# Side-chain changes in a minibinder against a sigma factor domain protein

The target is an RNA polymerase sigma factor 70 region 4 type 2 domain-containing protein.

Target sequence: MAMDEELYRQYLCGDEAGLVALMKKYGNPLTLYINGYLHDVHEAEDLMIEVFSYLFTKKPRIRDGGLKAYLYKAARHMALRGKSRRRLFFSLDNLTEEPDGQTLVEEVVRTKERDRILHFCMAALNPDYREALYLVYFEGMSYLQAAEVMGKSEKQITNMVYRGKGRLRGLLEREGITNAES

Starting binder: NLVEFLRIKKQRYKQLKKELRKKIDELLEEDDDDESDEDKEKKKKEAEKIVEAIFKFLDDRLAEEFPSFLGQ

Backbone model:
């Protein structure tokens, strides 16, 4: 049984420790993901709170293994459609070196030059490819989970990840050759 | 400065807490027309617990962010 669903079930059975544990686990990562759309950390935090308040108030039925995807799907939906939120493409521009908010960008950013090159190359990708790579590699989601978050089929995610990695590799090789001649 | 930042963030959390309380009350009361007094009281207690737990998490996270914030 997945740890997340056990915490959610604890809450549903009246043990509020499950609620606290879920927020401790997902609060910061979810805020960072939402900020990829909003580019305003205060609004991203407000939206993260809204996601959790909806979860805990409405107590939706969630399949085993589906809680993480549910949270990110809800956050994504709210970020794209809210009154005070802009409809923006997912961007890594505000995913900088945060002390505890580790991201795909930060994991690649362990050297300044490599970080800058990867950030530049990721920004050149189709936004859906960029987001799919983020969900799968940074968030560690299965293709099924990423499909649920993005409202795509698992086959679409597989293709997006494949094409995104290929394009990213080509862009990185081109930038690496250019930087080696500096 | 850091003290001013923390004061502004705490004031923002205070206002957010009021807005969140209203939103949760609305979500809980969507089918409220025929509910008993006992059901209404149970929902009020539930709303208070949810709001309190969320803001305890936010307060704890804010207290922990001081070292991380200073590291930049």
């Amino acid at each position: 049984m997945a740890m997340d669903e056990e915490l959610y079930r604890q809450y549903l059975c009246g043990d509020e420790a499950g609620l606290v544990a879920l927020m401790k686990k997902y609060g910061n990562p979810l805020t960072l993901y939402i900020n990829g759309y909003l580019h305003d950390v205060h609004e991203a935090e407000d939206l993260m709170i809204e996601v959790f308040s909806y979860l805990f108030t409405k107590k939706p039925r969630i399949r085993d293994g589906g809680l993480k995807a549910y949270l990110y799907k809800a956050a994504r939906h709210m970020a794209l459609r809210g009154k005070s939120r802009r409809r923006l493409f997912f961007s890594l521009d505000n995913l900088t070196e945060e002390p505890d908010g580790q991201t795909l960008v930060e994991e690649v950013v362990r050297t300044k030059e490599r970080d800058r090159i990867l950030h530049f190359c990721m920004a050149a990708l189709n936004p859906d490819y960029r987001e799919a790579l983020y969900l799968v590699y940074f968030e560690g989601m299965s293709y099924l989970q990423a499909a649920e978050v993005m409202g795509k089929s698992e086959k679409q995610i597989t293709n997006m990840v494949y094409r995104g990695k290929g394009r990213l590799r080509g862009l990185l090789e081109r930038e690496g050759i250019t930087n080696a001649e500096s | 400065n850091l003290v001013e930042f923390l004061r502004i963030k705490k004031q923002r959390y205070k206002q957010l807490k009021k807005e969140l309380r209203k939103k949760i009350d609305e979500l809980l009361e969507e089918d409220d027309d025929d509910e008993s007094d006992e059901d209404k009281e149970k929902k009020k207690k539930e709303a208070e617990k949810i709001v309190e737990a969320i803001f305890k998490f936010l307060d704890d996270r804010l207290a922990e962010e001081f070292p991380s914030f200073l590291g930049q």

All structures and effects on binding described here came from computational prediction, not from measurement.

## The two binder helices

The first candidate changed the binder with I24V and K49R, and predicted binding was improved. V24 only grazed the target's S53, where isoleucine had sat firmly. R49 kept the lysine's contact with the target's E16 and added a salt bridge, plausibly through arginine's longer reach. Neither change was tested alone, and both went forward in the new parent.

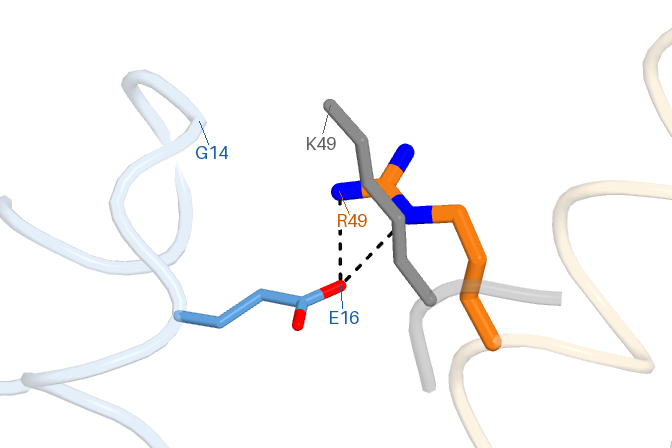
K49R is shown near the target's G14 and E16, with the old side chain gray, the new one orange and target residues blue. In every panel, a dashed line is a polar contact in that particular model; the text counts only contacts that most of the models share.

Combining L27A, E46R, I50W and A53L greatly reduced predicted binding. No reliable pose emerged, so only the old contacts offered clues. L27 had rested against the target's Y54, T57 and K58, and I50 against its F56 and T57. Binder E46 had paired with the target's K59, which arginine would probably repel. The parent was kept.

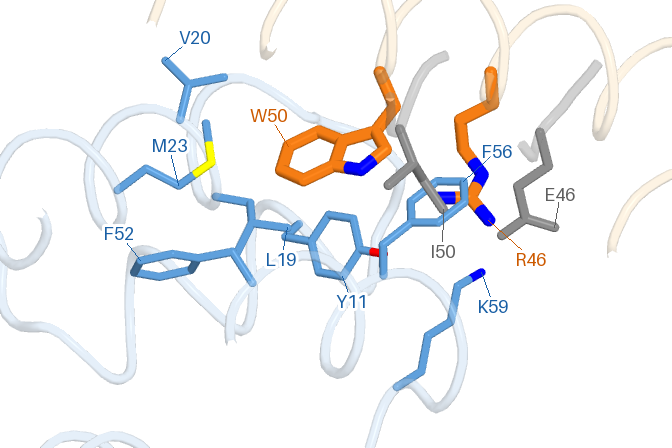
I50W and E46R are shown with the target's Y11, F56 and K59.

V3A, L16D, E19D and D60E together were expected to reduce affinity. Binder L16 had lain against the target's D46, whereas aspartate made no lasting contact, perhaps because the like charges repelled. Binder K9 and Y13 also lost their hold on the target's E45. Positions 3 and 19 stayed off the target, and a new salt bridge from E60 to its K24 did not rescue the candidate.

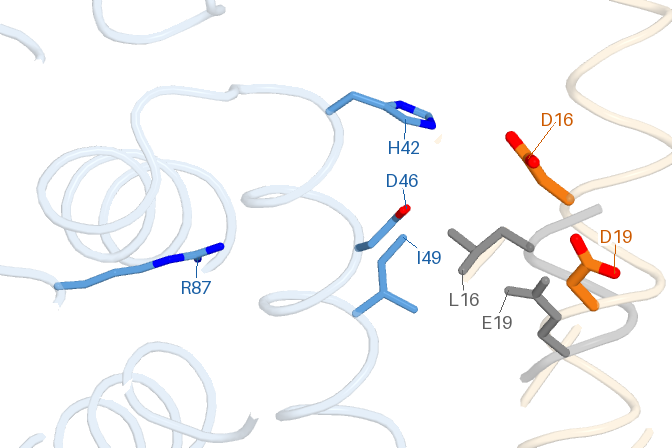
L16D and E19D are shown with the target's H42, D46, I49 and R87.

With L16I and A53I, predicted binding was reduced. I16 only brushed the target's D46 and I49, and I53 met the target's E16 instead of its L19. Binder L20 and I54 both lost contact with the target's S53, although L27 gained it. The branched side chains may have shifted how the helices sat, and the parent stayed.

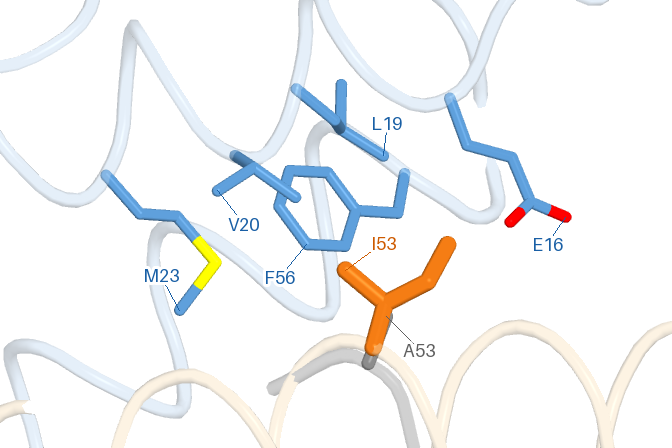
A53I is shown among the target's E16, L19, V20, M23 and F56.

## The charged edges and the hydrophobic middle

A candidate carrying F5Y, R12E, L27M and F57Q was expected to reduce affinity sharply. Its position on the target was uncertain. In the parent, R12 had touched the target's H42 and paired with its D46, so glutamate put an acid where a base had fitted. F57Q also removed an aromatic ring from the target's M23 and K24. Either could have been costly.

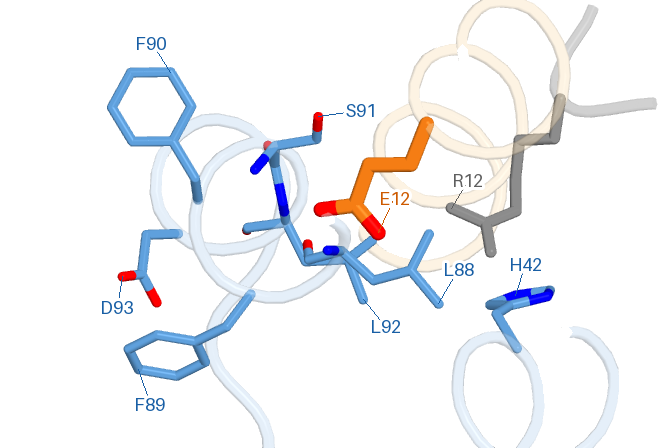
R12E is overlaid on the parent's pose, with the target's H42 and L88 to D93.

Predicted binding also fell steeply with E19Y, V24E, E30H and E46D. The complex could not be modelled reliably. Binder E30 and E46 had formed salt bridges with the target's K58 and K59. Histidine removed one negative charge and aspartate shortened the reach of the other, while V24E put a charge close to the target's S53 and T57. Their separate effects were unknown.

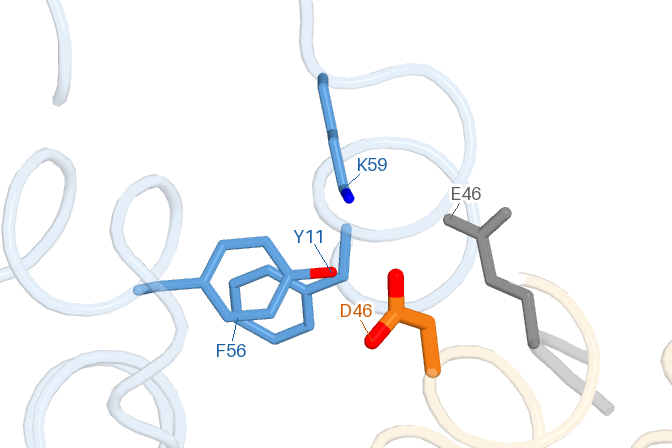
E46D is shown with the target's Y11, F56 and K59.

For K9H, L20T, L27E and L28T, predicted binding was greatly reduced. No dependable arrangement was found. The changes replaced the lysine that had paired with the target's E45 and made polar a run of leucines covering its I49, S53, Y54 and T57. Losing so much hydrophobic surface at once may have mattered, but no single change could be blamed.

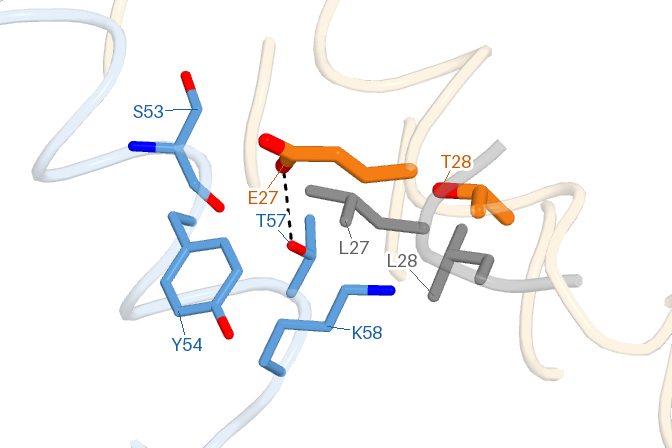
L27E and L28T are shown beside the target's S53, Y54, T57 and K58.

Y13P, E19S, R49Y and I50S were expected to weaken affinity severely. The pose was again unresolved. Proline tends to disrupt a helix and could not reproduce Y13's hydrogen bond to the target's E45. The candidate also gave up the arginine paired with the target's E16 and the isoleucine against its F56.

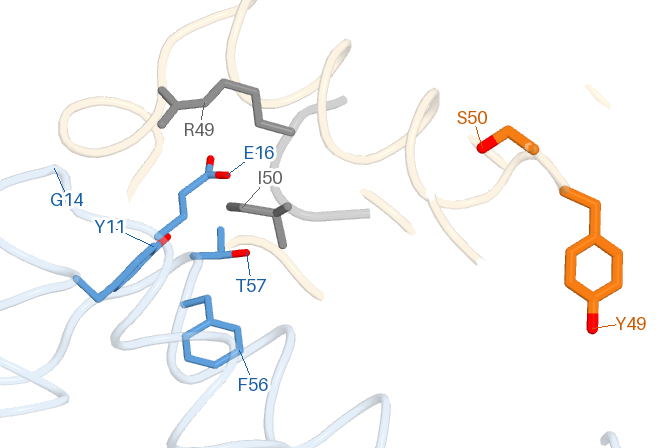
R49Y and I50S are overlaid on the parent's pose, with the target's Y11, E16, F56 and T57.

## Around the target's E45, N28 and I49

The set L16D, D31S, A53I and R61K left predicted binding far below the parent's. There was no trustworthy pose to inspect. L16D and A53I had each appeared in a weaker candidate already, and D31S removed an acid paired with the target's K58. Binder R61 had linked the target's N28 and E45, but the effect of lysine there could not be separated out.

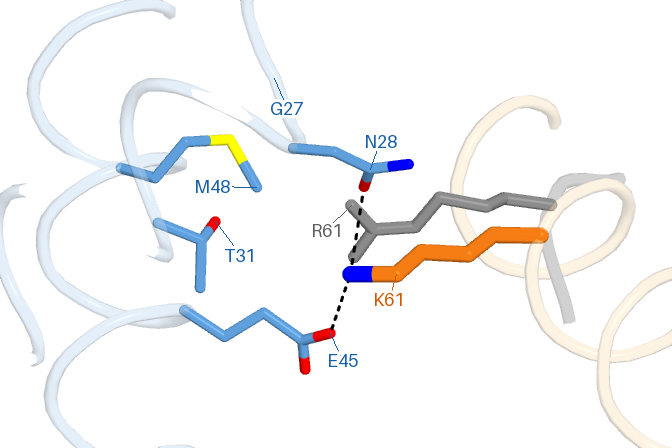
R61K is shown near the target's N28, T31, E45 and M48.

Y13F alone greatly reduced predicted binding. The binder's tyrosine had leaned against the target's E45 and hydrogen-bonded to it, while phenylalanine made no persistent contact with the target. Since the two differ only by a hydroxyl, that hydrogen bond probably held the ring in place and helped anchor this end of the interface. Y13 was retained.

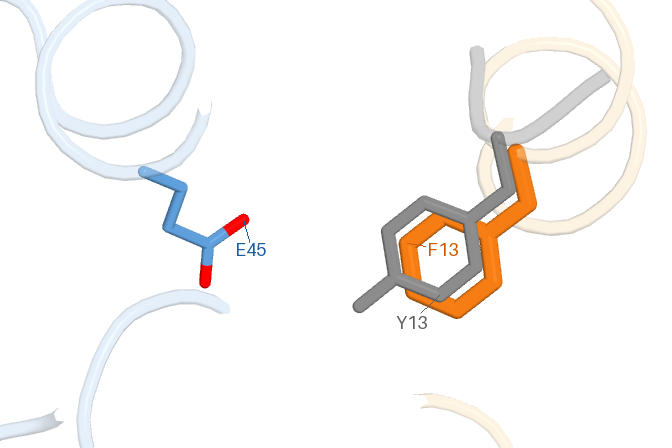
Y13F is shown with the target's E45.

Introducing L27Y, I50Y, F57Y and L58F was expected to cause a large loss of affinity. The binder had no well-defined placement. All the replaced residues had made close nonpolar contacts, including L58 with the target's I49. Larger aromatic side chains may have overfilled the space, since hydrophobic contacts depend on shape as well as oiliness.

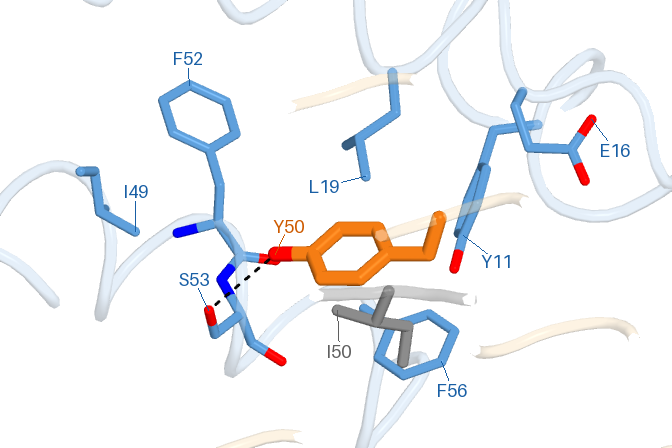
I50Y is shown among the target's Y11, L19, F52, S53 and F56.

With E19N, A53Q, I54V and R61K, predicted binding dropped heavily. The modelled pose was unreliable. Binder I54 had sat centrally against the target's M23, I49, S53 and F56, so valine may have left a gap. A53Q also brought a larger, polar group next to the target's L19.

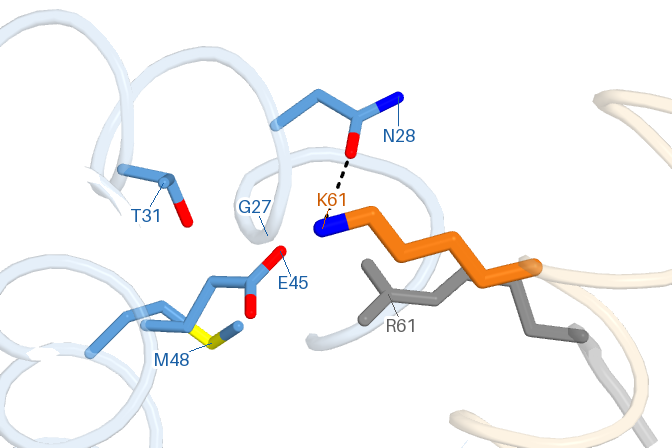
R61K is shown with the target's G27, N28, E45 and M48.

The pair L20M and R61F greatly reduced predicted binding. No convincing complex resulted. Phenylalanine could supply neither R61's hydrogen bond to the target's N28 nor its salt bridge to E45. Methionine also altered the side chain facing the target's I49 and S53, so the cause remained ambiguous.

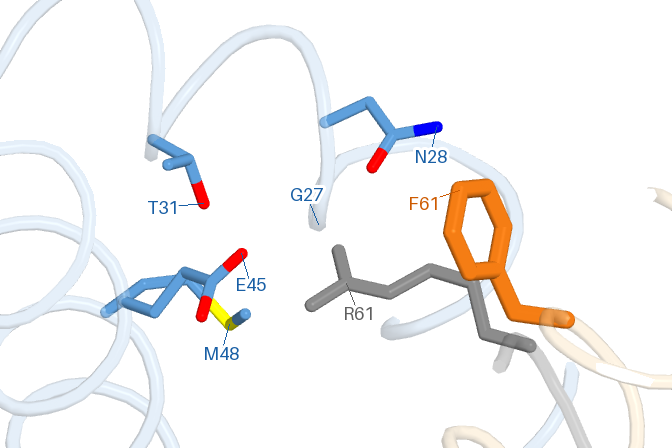
R61F is shown near the target's N28, E45 and M48.

E30Q with R61N was likewise expected to reduce affinity by a wide margin. The binding geometry was uncertain. Both changes were polar but neutral, removing the charges that had paired with the target's K58 and E45. Polarity alone was apparently not enough at one or both sites.

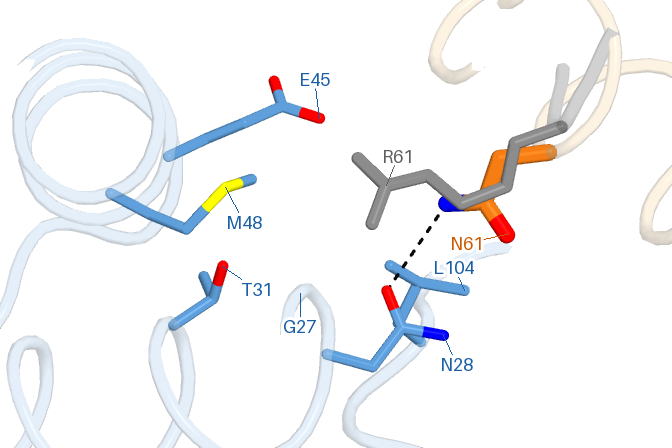
R61N is shown with the target's N28, T31, E45 and L104.

L20T on its own greatly improved predicted binding. Leucine had pressed against the target's I49 and S53, whereas threonine only skimmed them, and binder R12 gained a hydrogen bond to the backbone of the target's H42. The smaller residue may have let the helix settle better, though the contacts did not fully explain so large a gain. This candidate became the parent. Its result also suggested that the other changes accounted for the earlier loss in the group containing L20T.

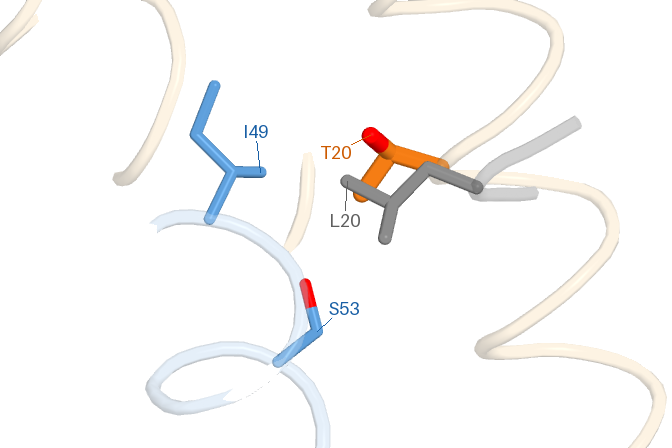
L20T is shown facing the target's I49 and S53.

## The target's K24, E50 and K58

V24I, E30R, F57Y and R61K left predicted binding about unchanged. I24 restored firm contact with the target's S53, Y57 still lay against its M23 and K24, and K61 kept the bonds to its N28 and E45. The salt bridges from binder position 30 to the target's K58 and from K9 to its E45 disappeared. Lysine at 61 and tyrosine at 57 thus looked tolerable in this setting, but nothing was carried forward.

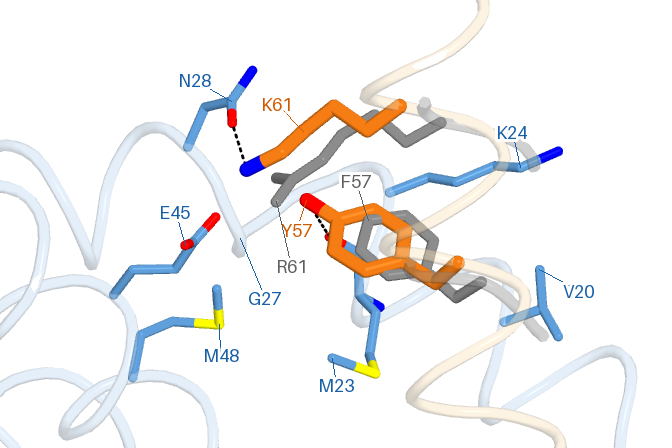
F57Y and R61K are shown with the target's M23, K24, N28 and E45.

Predicted binding was also essentially unchanged by K9I, L16K, K42A and R49K. Binder K16 preserved leucine's contacts with the target's D46 and I49 and added a salt bridge to its E50. Meanwhile, I9 and K49 lacked the parent's salt bridges to the target's E45 and E16, and position 42 stayed out of contact. Gains and losses may have cancelled, and the parent was kept.

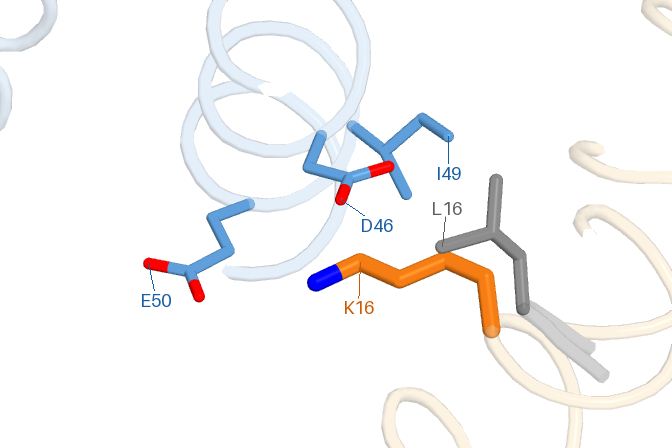
L16K is shown with the target's D46, I49 and E50.

L16K, K23L, E29K and E30D together were expected to enhance affinity. K16 again lay along the target's D46 and I49 and paired with its E50, while L23 still touched E50 without the old lysine's salt bridge. D30 lost the link to the target's K58, and position 29 remained away from the target. Lysine plausibly suited position 16 by combining a nonpolar stem with a positive tip, but it was never tested alone. All four changes were kept.

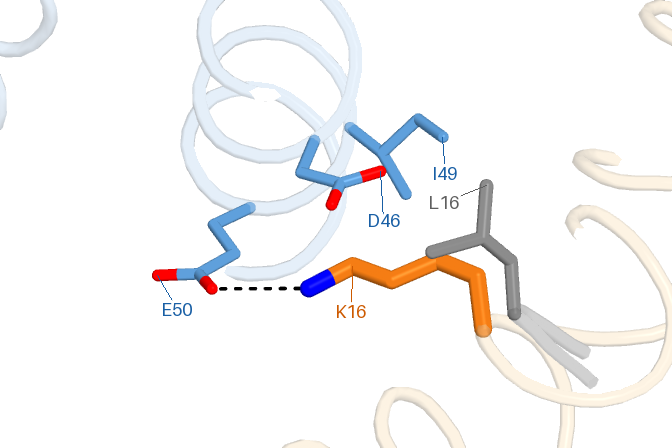
L16K is shown beside the target's D46, I49 and E50.

## The whole interface

That candidate was the best overall, with a confidently modelled interface and predicted binding far better than the starting binder's. It carried L16K, L20T, K23L, I24V, E29K, E30D and K49R.

Final binder: NLVEFLRIKKQRYKQKKKETRKLVDELLKDDDDDESDEDKEKKKKEAERIVEAIFKFLDDRLAEEFPSFLGQ

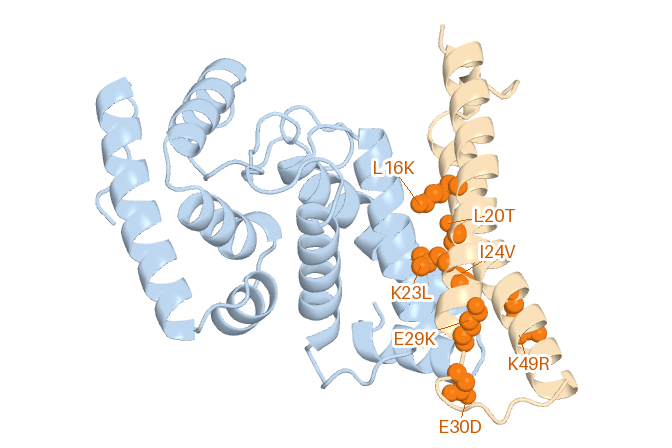
The final complex is shown with the target pale blue, the binder pale orange and the side chains changed from the start as orange spheres.

The predictions favored positive charges and hydrogen-bond donors facing the target's acidic E45, D46 and E50. Binder K9, R12, Y13, K16 and R61 filled that role, with the clearest evidence for the Y13 hydroxyl. Position 61 also accommodated lysine. Elsewhere, binder E46 complemented the target's K59, and R49 lay against its E16, though without a salt bridge in the final model. The acid at binder position 30 appeared dispensable.

Between the charged edges, the predictions favored well-fitted nonpolar residues: binder L27 and L28 at the target's T57, I50 and I54 at its F56, a small A53 at its L19, F57 at its M23, and F55 and L58 at its I49. At position 20, threonine was strongly preferred to leucine despite making less contact.

The main change to avoid was removing the Y13 hydroxyl. Acids at binder positions 12 or 16, neutral residues at 61, and bulkier or polar replacements at 27, 50 and 53 also accompanied reduced predicted binding, although those warnings rested on candidates with several changes at once.